Designing a minibinder for an RQC domain-containing protein

This site poses a mixed chemical problem: exposed strand backbones need hydrogen-bond partners, while hydrophobic side chains lie among positively charged lysines and arginines. The target is an RQC domain-containing protein from an Erysipelotrichia bacterium, possibly a single domain of it, and the binder has 65 residues. All structures and binding outcomes here come from computation, not experiment.

Target sequence: MNRQNKTFTFNSGYFKILHVVDNLNQNGDYPLPQGVYKILKGIVDEETKKYQDLETFGCLISYSSKKVSRYVTMLIRHEYLKKIYDPNTDDLYLQITPIGSRILNKYLKNRRSTFQKKNILKKKTIVHLSNE

Starting binder: MSKKRNFIVEFEAEINGKDFDLEVEFEVEGDDYDAWVDVDGATKDDRDDIILFIYENFDEITSPN

Each variant is made from, and compared with, the running best, initially the starting binder. Residues belong to the binder unless marked as the target's.

1. What does p.Tyr33Trp + p.Asp34Pro do? In strand 3, Tyr33 contacts target Phe10 and Asn11, and Asp34 hydrogen-bonds to target Tyr14. Result: The pair is predicted to be damaging. No reliable binding arrangement emerges, perhaps because proline distorts the strand and cannot supply aspartate's hydrogen bond.

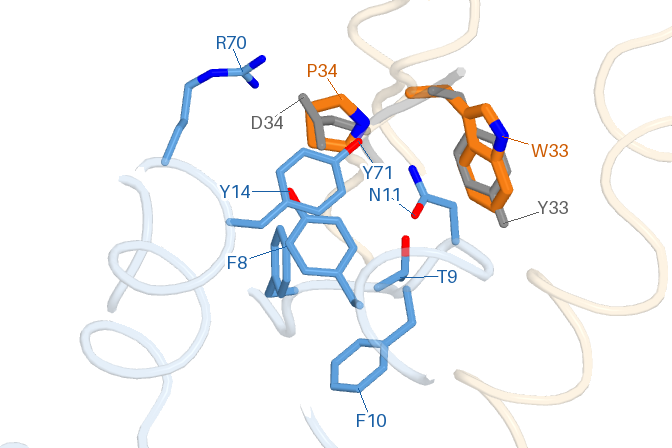
The p.Tyr33Trp + p.Asp34Pro site, with old side chains in gray, new ones in orange, and target residues, including Phe10, Asn11 and Tyr14, in blue. Here and below, any dashes link polar atoms that lie close in one sampled model; the text counts only contacts that most of the models share.

2. How does p.Glu14Arg + p.Ala35Asp + p.Glu60Gln fare? Strand residues Glu14 and Ala35 pair with the backbones of target Ile120 and Thr9, respectively, while helical Glu60 contacts target Leu121 and Lys124. Result: The prediction is a damaging change. The binder cannot be placed with confidence; one possibility is that a larger, charged side chain fits poorly at position 35.

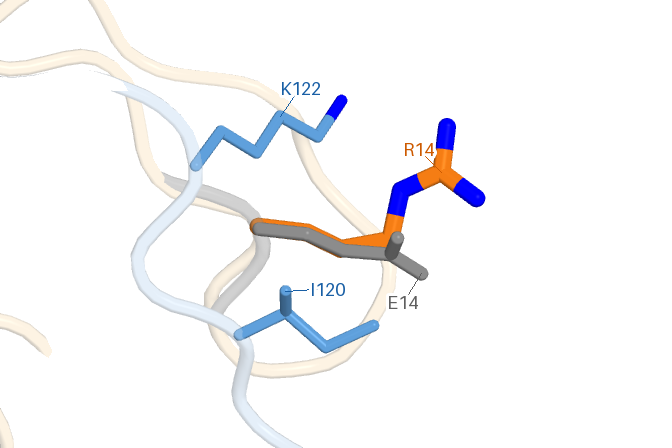
A view of p.Glu14Arg with target Ile120 and Lys122.

3. What follows from p.Gly17Trp + p.Asp48Trp + p.Ser63Trp? In the loops, Gly17 grazes target Lys117 and the Ser63 backbone bonds to target Lys124. Helical Asp48 forms salt bridges with target Arg102 and Lys106. Result: This variant is predicted to be severely damaging. Without a dependable complex, lost charge pairing and added bulk are only plausible causes.

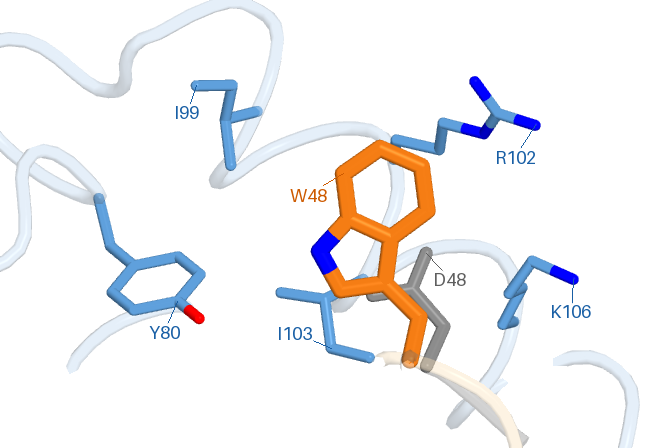
Here p.Asp48Trp appears with target Tyr80, Arg102, Ile103 and Lys106.

4. What about p.Tyr33Lys + p.Leu52Val? Tyr33 lies against target Phe10 and Asn11, and helical Leu52 against target Phe15, Lys106 and Tyr107. Result: Together they are predicted to be damaging. The placement is uncertain, but both substitutions may leave the target's aromatic rings less well covered.

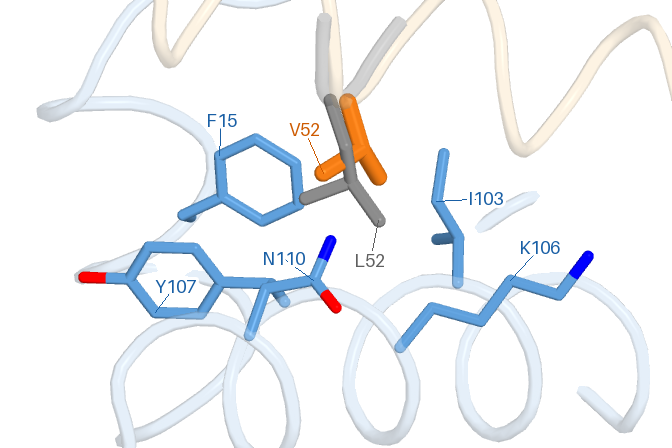
Target Phe15, Lys106 and Tyr107 are shown around p.Leu52Val.

5. How does p.Asp19Ala + p.Glu25Met + p.Tyr33Phe compare? In strand 2, Asp19 and Glu25 form salt bridges with target Lys122 and Arg3, respectively. Tyr33 hydrogen-bonds to the backbone of target Phe10. Result: A damaging effect is predicted. No convincing complex forms in the model, possibly because removing two carboxylates and a hydroxyl sacrifices polar pairing.

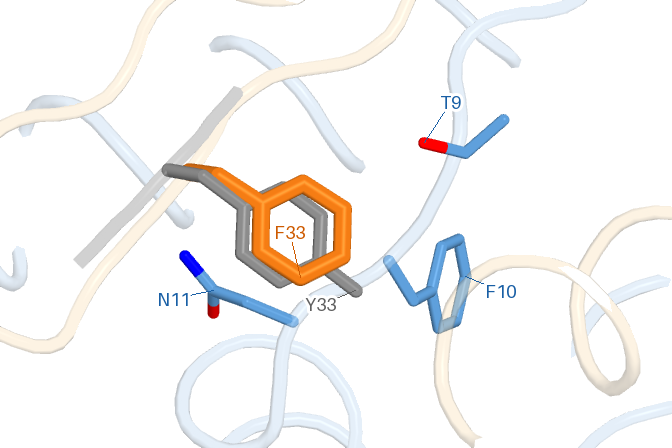
The variant is overlaid on the earlier pose to show p.Tyr33Phe with target Thr9, Phe10 and Asn11.

6. What happens with p.Gly17Val + p.Glu60Ile + p.Asn65Asp? Gly17 brushes target Lys117, Glu60 contacts target Leu121 and Lys124, and terminal Asn65 rests on that same lysine. Result: The combination is predicted to be severely damaging. There are no trustworthy contacts to explain it, though both severe losses so far replace Gly17, whose flexibility the loop may need.

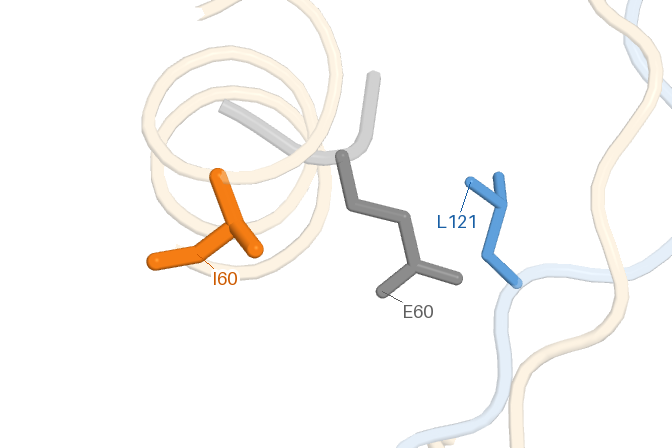
With the variant laid onto the earlier pose, p.Glu60Ile appears beside target Leu121.

7. What does p.Phe11Trp + p.Asn16Tyr do? Phe11, in strand 1, sits against target Leu121 and Lys124, while loop residue Asn16 contacts target Lys117 and Asn119. Result: These substitutions are predicted to be damaging. Trp11 keeps the same partners, but Tyr16 leaves target Lys117, and Val9 and Ile61 lose contact with target Ile126 and Leu121, respectively. The larger rings may disturb the surrounding fit.

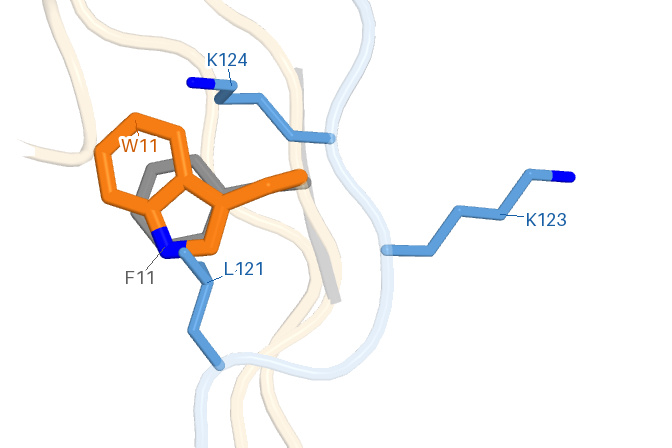
A view of p.Phe11Trp with target Leu121, Lys123 and Lys124.

8. How does p.Phe7Tyr + p.Ala13Ile fare? In strand 1, Phe7 skims target residues 126 to 129, and Ala13 skims target residues 120 to 122. Result: The pair is predicted to be tolerated, essentially neutral, and is not carried forward. Ile13 now meets target Leu121 while Ile61 loses it, so gains and losses may cancel.

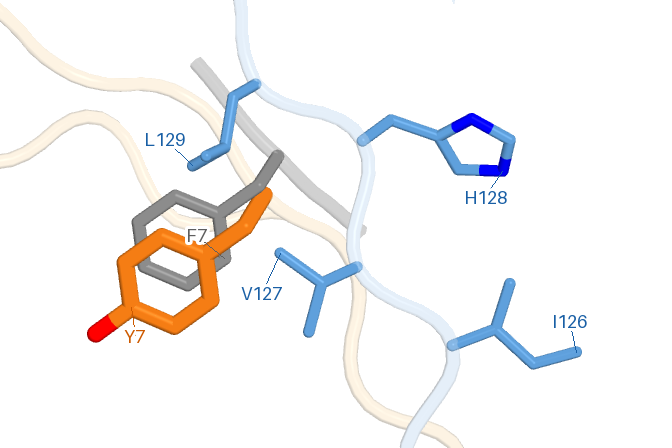
Target Ile126, Val127, His128 and Leu129 are shown with p.Phe7Tyr.

9. What about p.Lys3Asn + p.Ala35His? Loop residue Lys3 scarcely reaches target Glu132, whereas Ala35 pairs closely with target Thr9. Result: This change is predicted to be damaging. Its binding geometry is unresolved, but as in variant 2, crowding at position 35 is a reasonable suspicion.

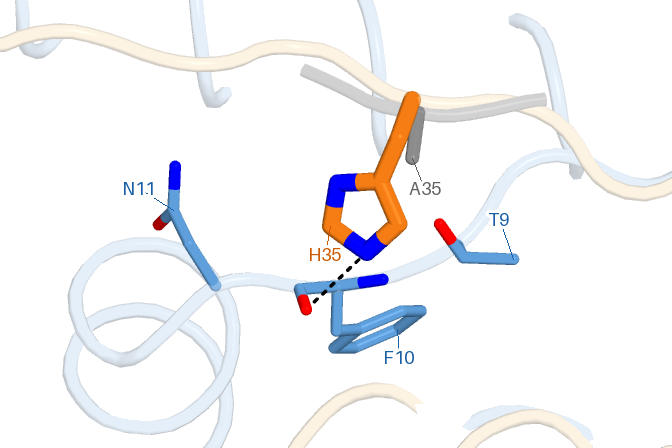
Here p.Ala35His appears with target Thr9, Phe10 and Asn11.

10. What follows from p.Trp36Tyr + p.Arg47Tyr? Trp36, in strand 3, touches target Arg3, Lys6 and Phe8, and helical Arg47 touches target Thr7. Result: The pair is predicted to be advantageous and becomes the running best. Tyr36 keeps the tryptophan's partners and adds target Thr7, to which Tyr47 hydrogen-bonds. Closer engagement of this threonine may explain the gain, although neither substitution is tested alone.

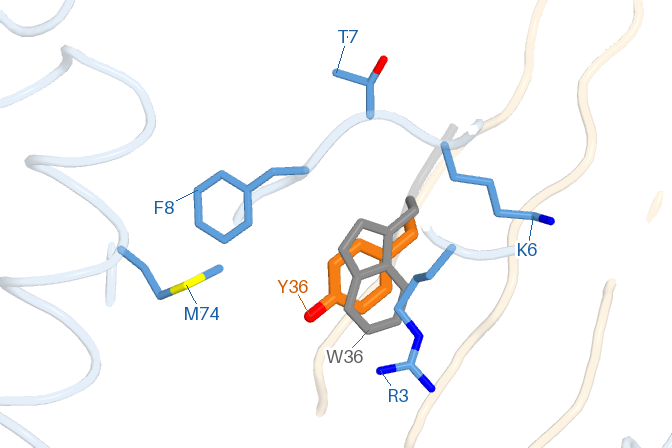
A view of p.Trp36Tyr with target Arg3, Lys6, Thr7 and Phe8.

11. How does p.Glu25Asn + p.Leu52Lys + p.Ile61Met compare? Glu25 now rests on target Lys6, Leu52 lies against target Phe15, Lys106 and Tyr107, and the backbone of helical Ile61 bonds to target Lys124. Result: A severely damaging effect is predicted. No credible arrangement is found; Lys52 may be responsible, bringing positive charge into a hydrophobic patch beside a target lysine.

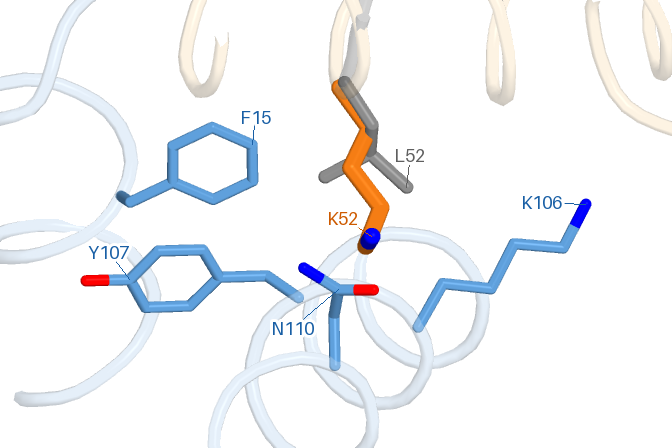
Target Phe15, Lys106, Tyr107 and Asn110 are shown around p.Leu52Lys.

12. What happens with p.Phe7Leu + p.Phe11Leu + p.Asp48Ala? Phe7 touches target Leu129, Phe11 touches target Leu121 and Lys124, and Asp48 pairs with target Arg102 and Lys106. Result: The variant is predicted to be damaging. Both leucines retain those partners, but Ala48 loses the salt bridges and a contact with target Ile103, making it the likelier cause.

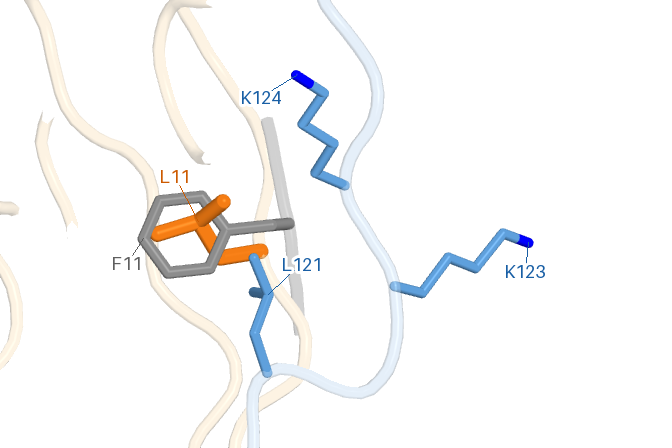
Here p.Phe11Leu appears with target Leu121, Lys123 and Lys124.

13. What does p.Val37Phe + p.Asp40Ser + p.Ser63Asp do? In strand 3, Val37 pairs with the backbone of target Thr7 and touches target Thr9, while Asp40 has no consistent partner. Ser63 hydrogen-bonds to target Lys124. Result: Predicted to be advantageous, the set joins the running best. Phe37 keeps the backbone pairing and packs against target Thr7, and Asp63 keeps a backbone bond to target Lys124. Fuller packing or extra negative charge near that lysine could contribute.

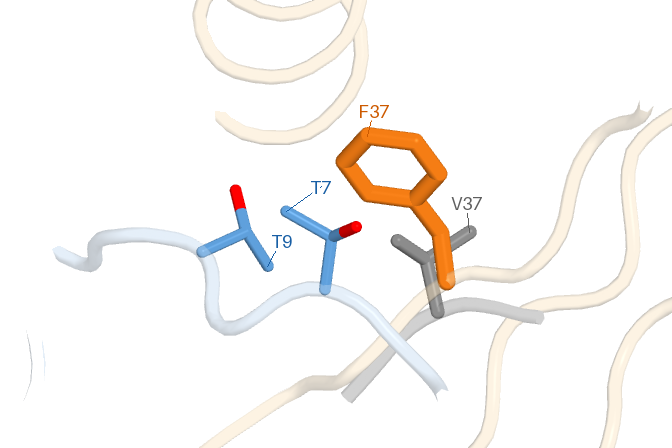
A view of p.Val37Phe with target Thr7 and Thr9.

14. How does p.Tyr33Trp + p.Ala35Gly + p.Tyr55Glu fare? Tyr33 now contacts target Asn11, Ala35 pairs with target Thr9, and helical Tyr55 touches target Asn11, Ser12, Phe15 and Tyr107. Result: This combination is predicted to be advantageous and becomes the running best. Trp33 spans target Thr9 to Asn11, Gly35 preserves the pairing, and Glu55 loses only target Tyr107. Nearby, Asp34 gains contact with target Phe8 and Phe10, and Tyr36 hydrogen-bonds to target His78, suggesting a better-seated strand. In hindsight, proline is the likelier problem in variant 1.

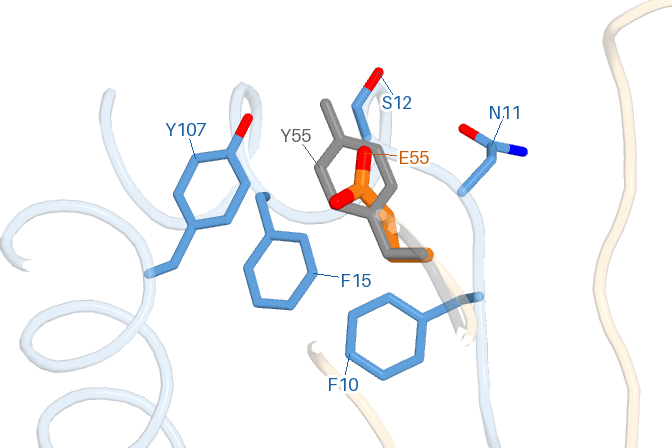
Target Asn11, Ser12, Phe15 and Tyr107 are shown with p.Tyr55Glu.

15. What about p.Ile15Val + p.Asp38Leu? Ile15, in strand 1, grazes target Asn119, and Asp38, in strand 3, rests on target Lys6. Result: The pair is predicted to be tolerated, with no clear change, so the running best stands. The contacts persist, suggesting that position 38 need not be charged.

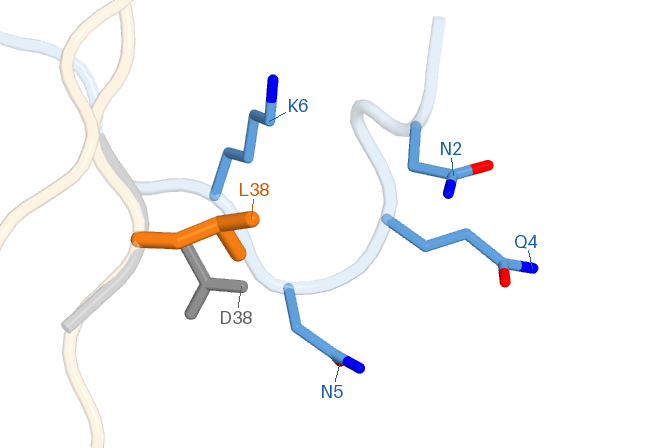
Here p.Asp38Leu appears with target Asn2, Gln4, Asn5 and Lys6.

16. What follows from p.Ile15Lys + p.Asp38Ser + p.Asp48Thr? Ile15 and Asp38 sit as before, and Asp48 forms a salt bridge with target Arg102 while touching target Ile103 and Lys106. Result: The substitutions are predicted to be damaging. The binder shifts: Lys15 meets target Phe115, Ser38 leaves target Lys6, and Thr48 moves onto target Phe15 and Tyr107. Strand 1 gains pairing with target Gln116 but loses it with target Thr125 and Val127, which, along with the missing salt bridge, probably explains the decline.

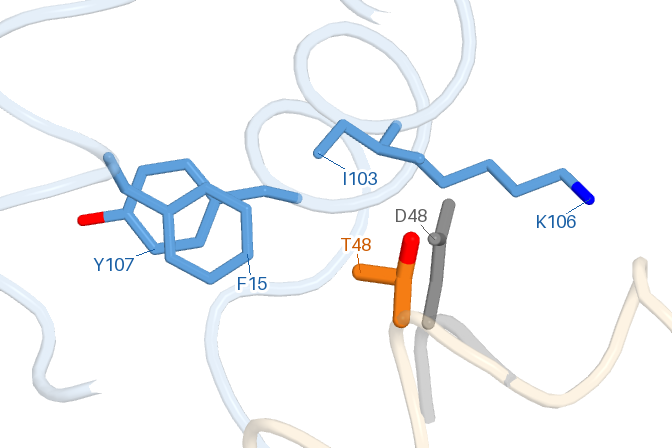
The old binder is overlaid on the new pose to show p.Asp48Thr with target Phe15, Ile103, Lys106 and Tyr107.

The overall best is variant 14, carrying p.Tyr33Trp + p.Ala35Gly + p.Trp36Tyr + p.Val37Phe + p.Asp40Ser + p.Arg47Tyr + p.Tyr55Glu + p.Ser63Asp. Its interface is modelled with confidence, and its predicted binding is far better than the starting binder's.

Final binder: MSKKRNFIVEFEAEINGKDFDLEVEFEVEGDDWDGYFDVSGATKDDYDDIILFIEENFDEITDPN

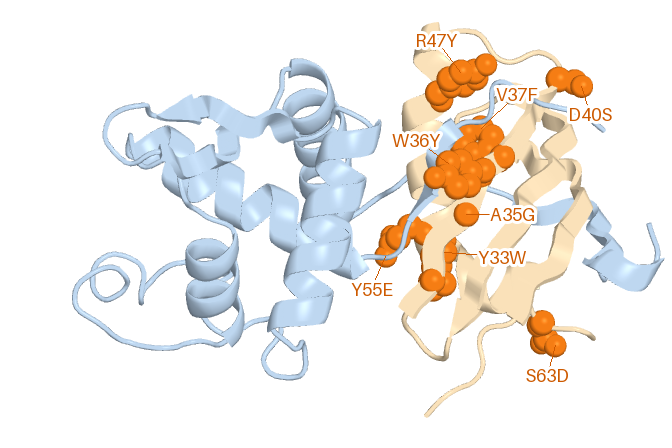
The whole final complex, with the target in pale blue, the binder in pale orange, and side chains that differ from the start as orange spheres.

The predictions favor a binder that pairs with two target strands. Ile8, Glu10, Glu12 and Glu14 bond through their backbones along target residues 120 to 127, supported by the ring of Phe11. Gly35 and Phe37 pair with target Thr9 and Thr7. On this second strand, the favored pattern is aromatic side chains at 33, 36 and 37 with a very small residue at 35, although the gains all come from combined substitutions.

On the helix, the predictions favor hydrophobic Ile51 and Leu52 against the patch formed by target Phe10, Phe15, Ile103 and Tyr107, with acidic Asp48 and Asp49 facing target Arg102 and Lys106. They argue against proline at 34, bulk at 35, lysine at 52, replacing Gly17 with a larger residue, and removing the negative charge at 48.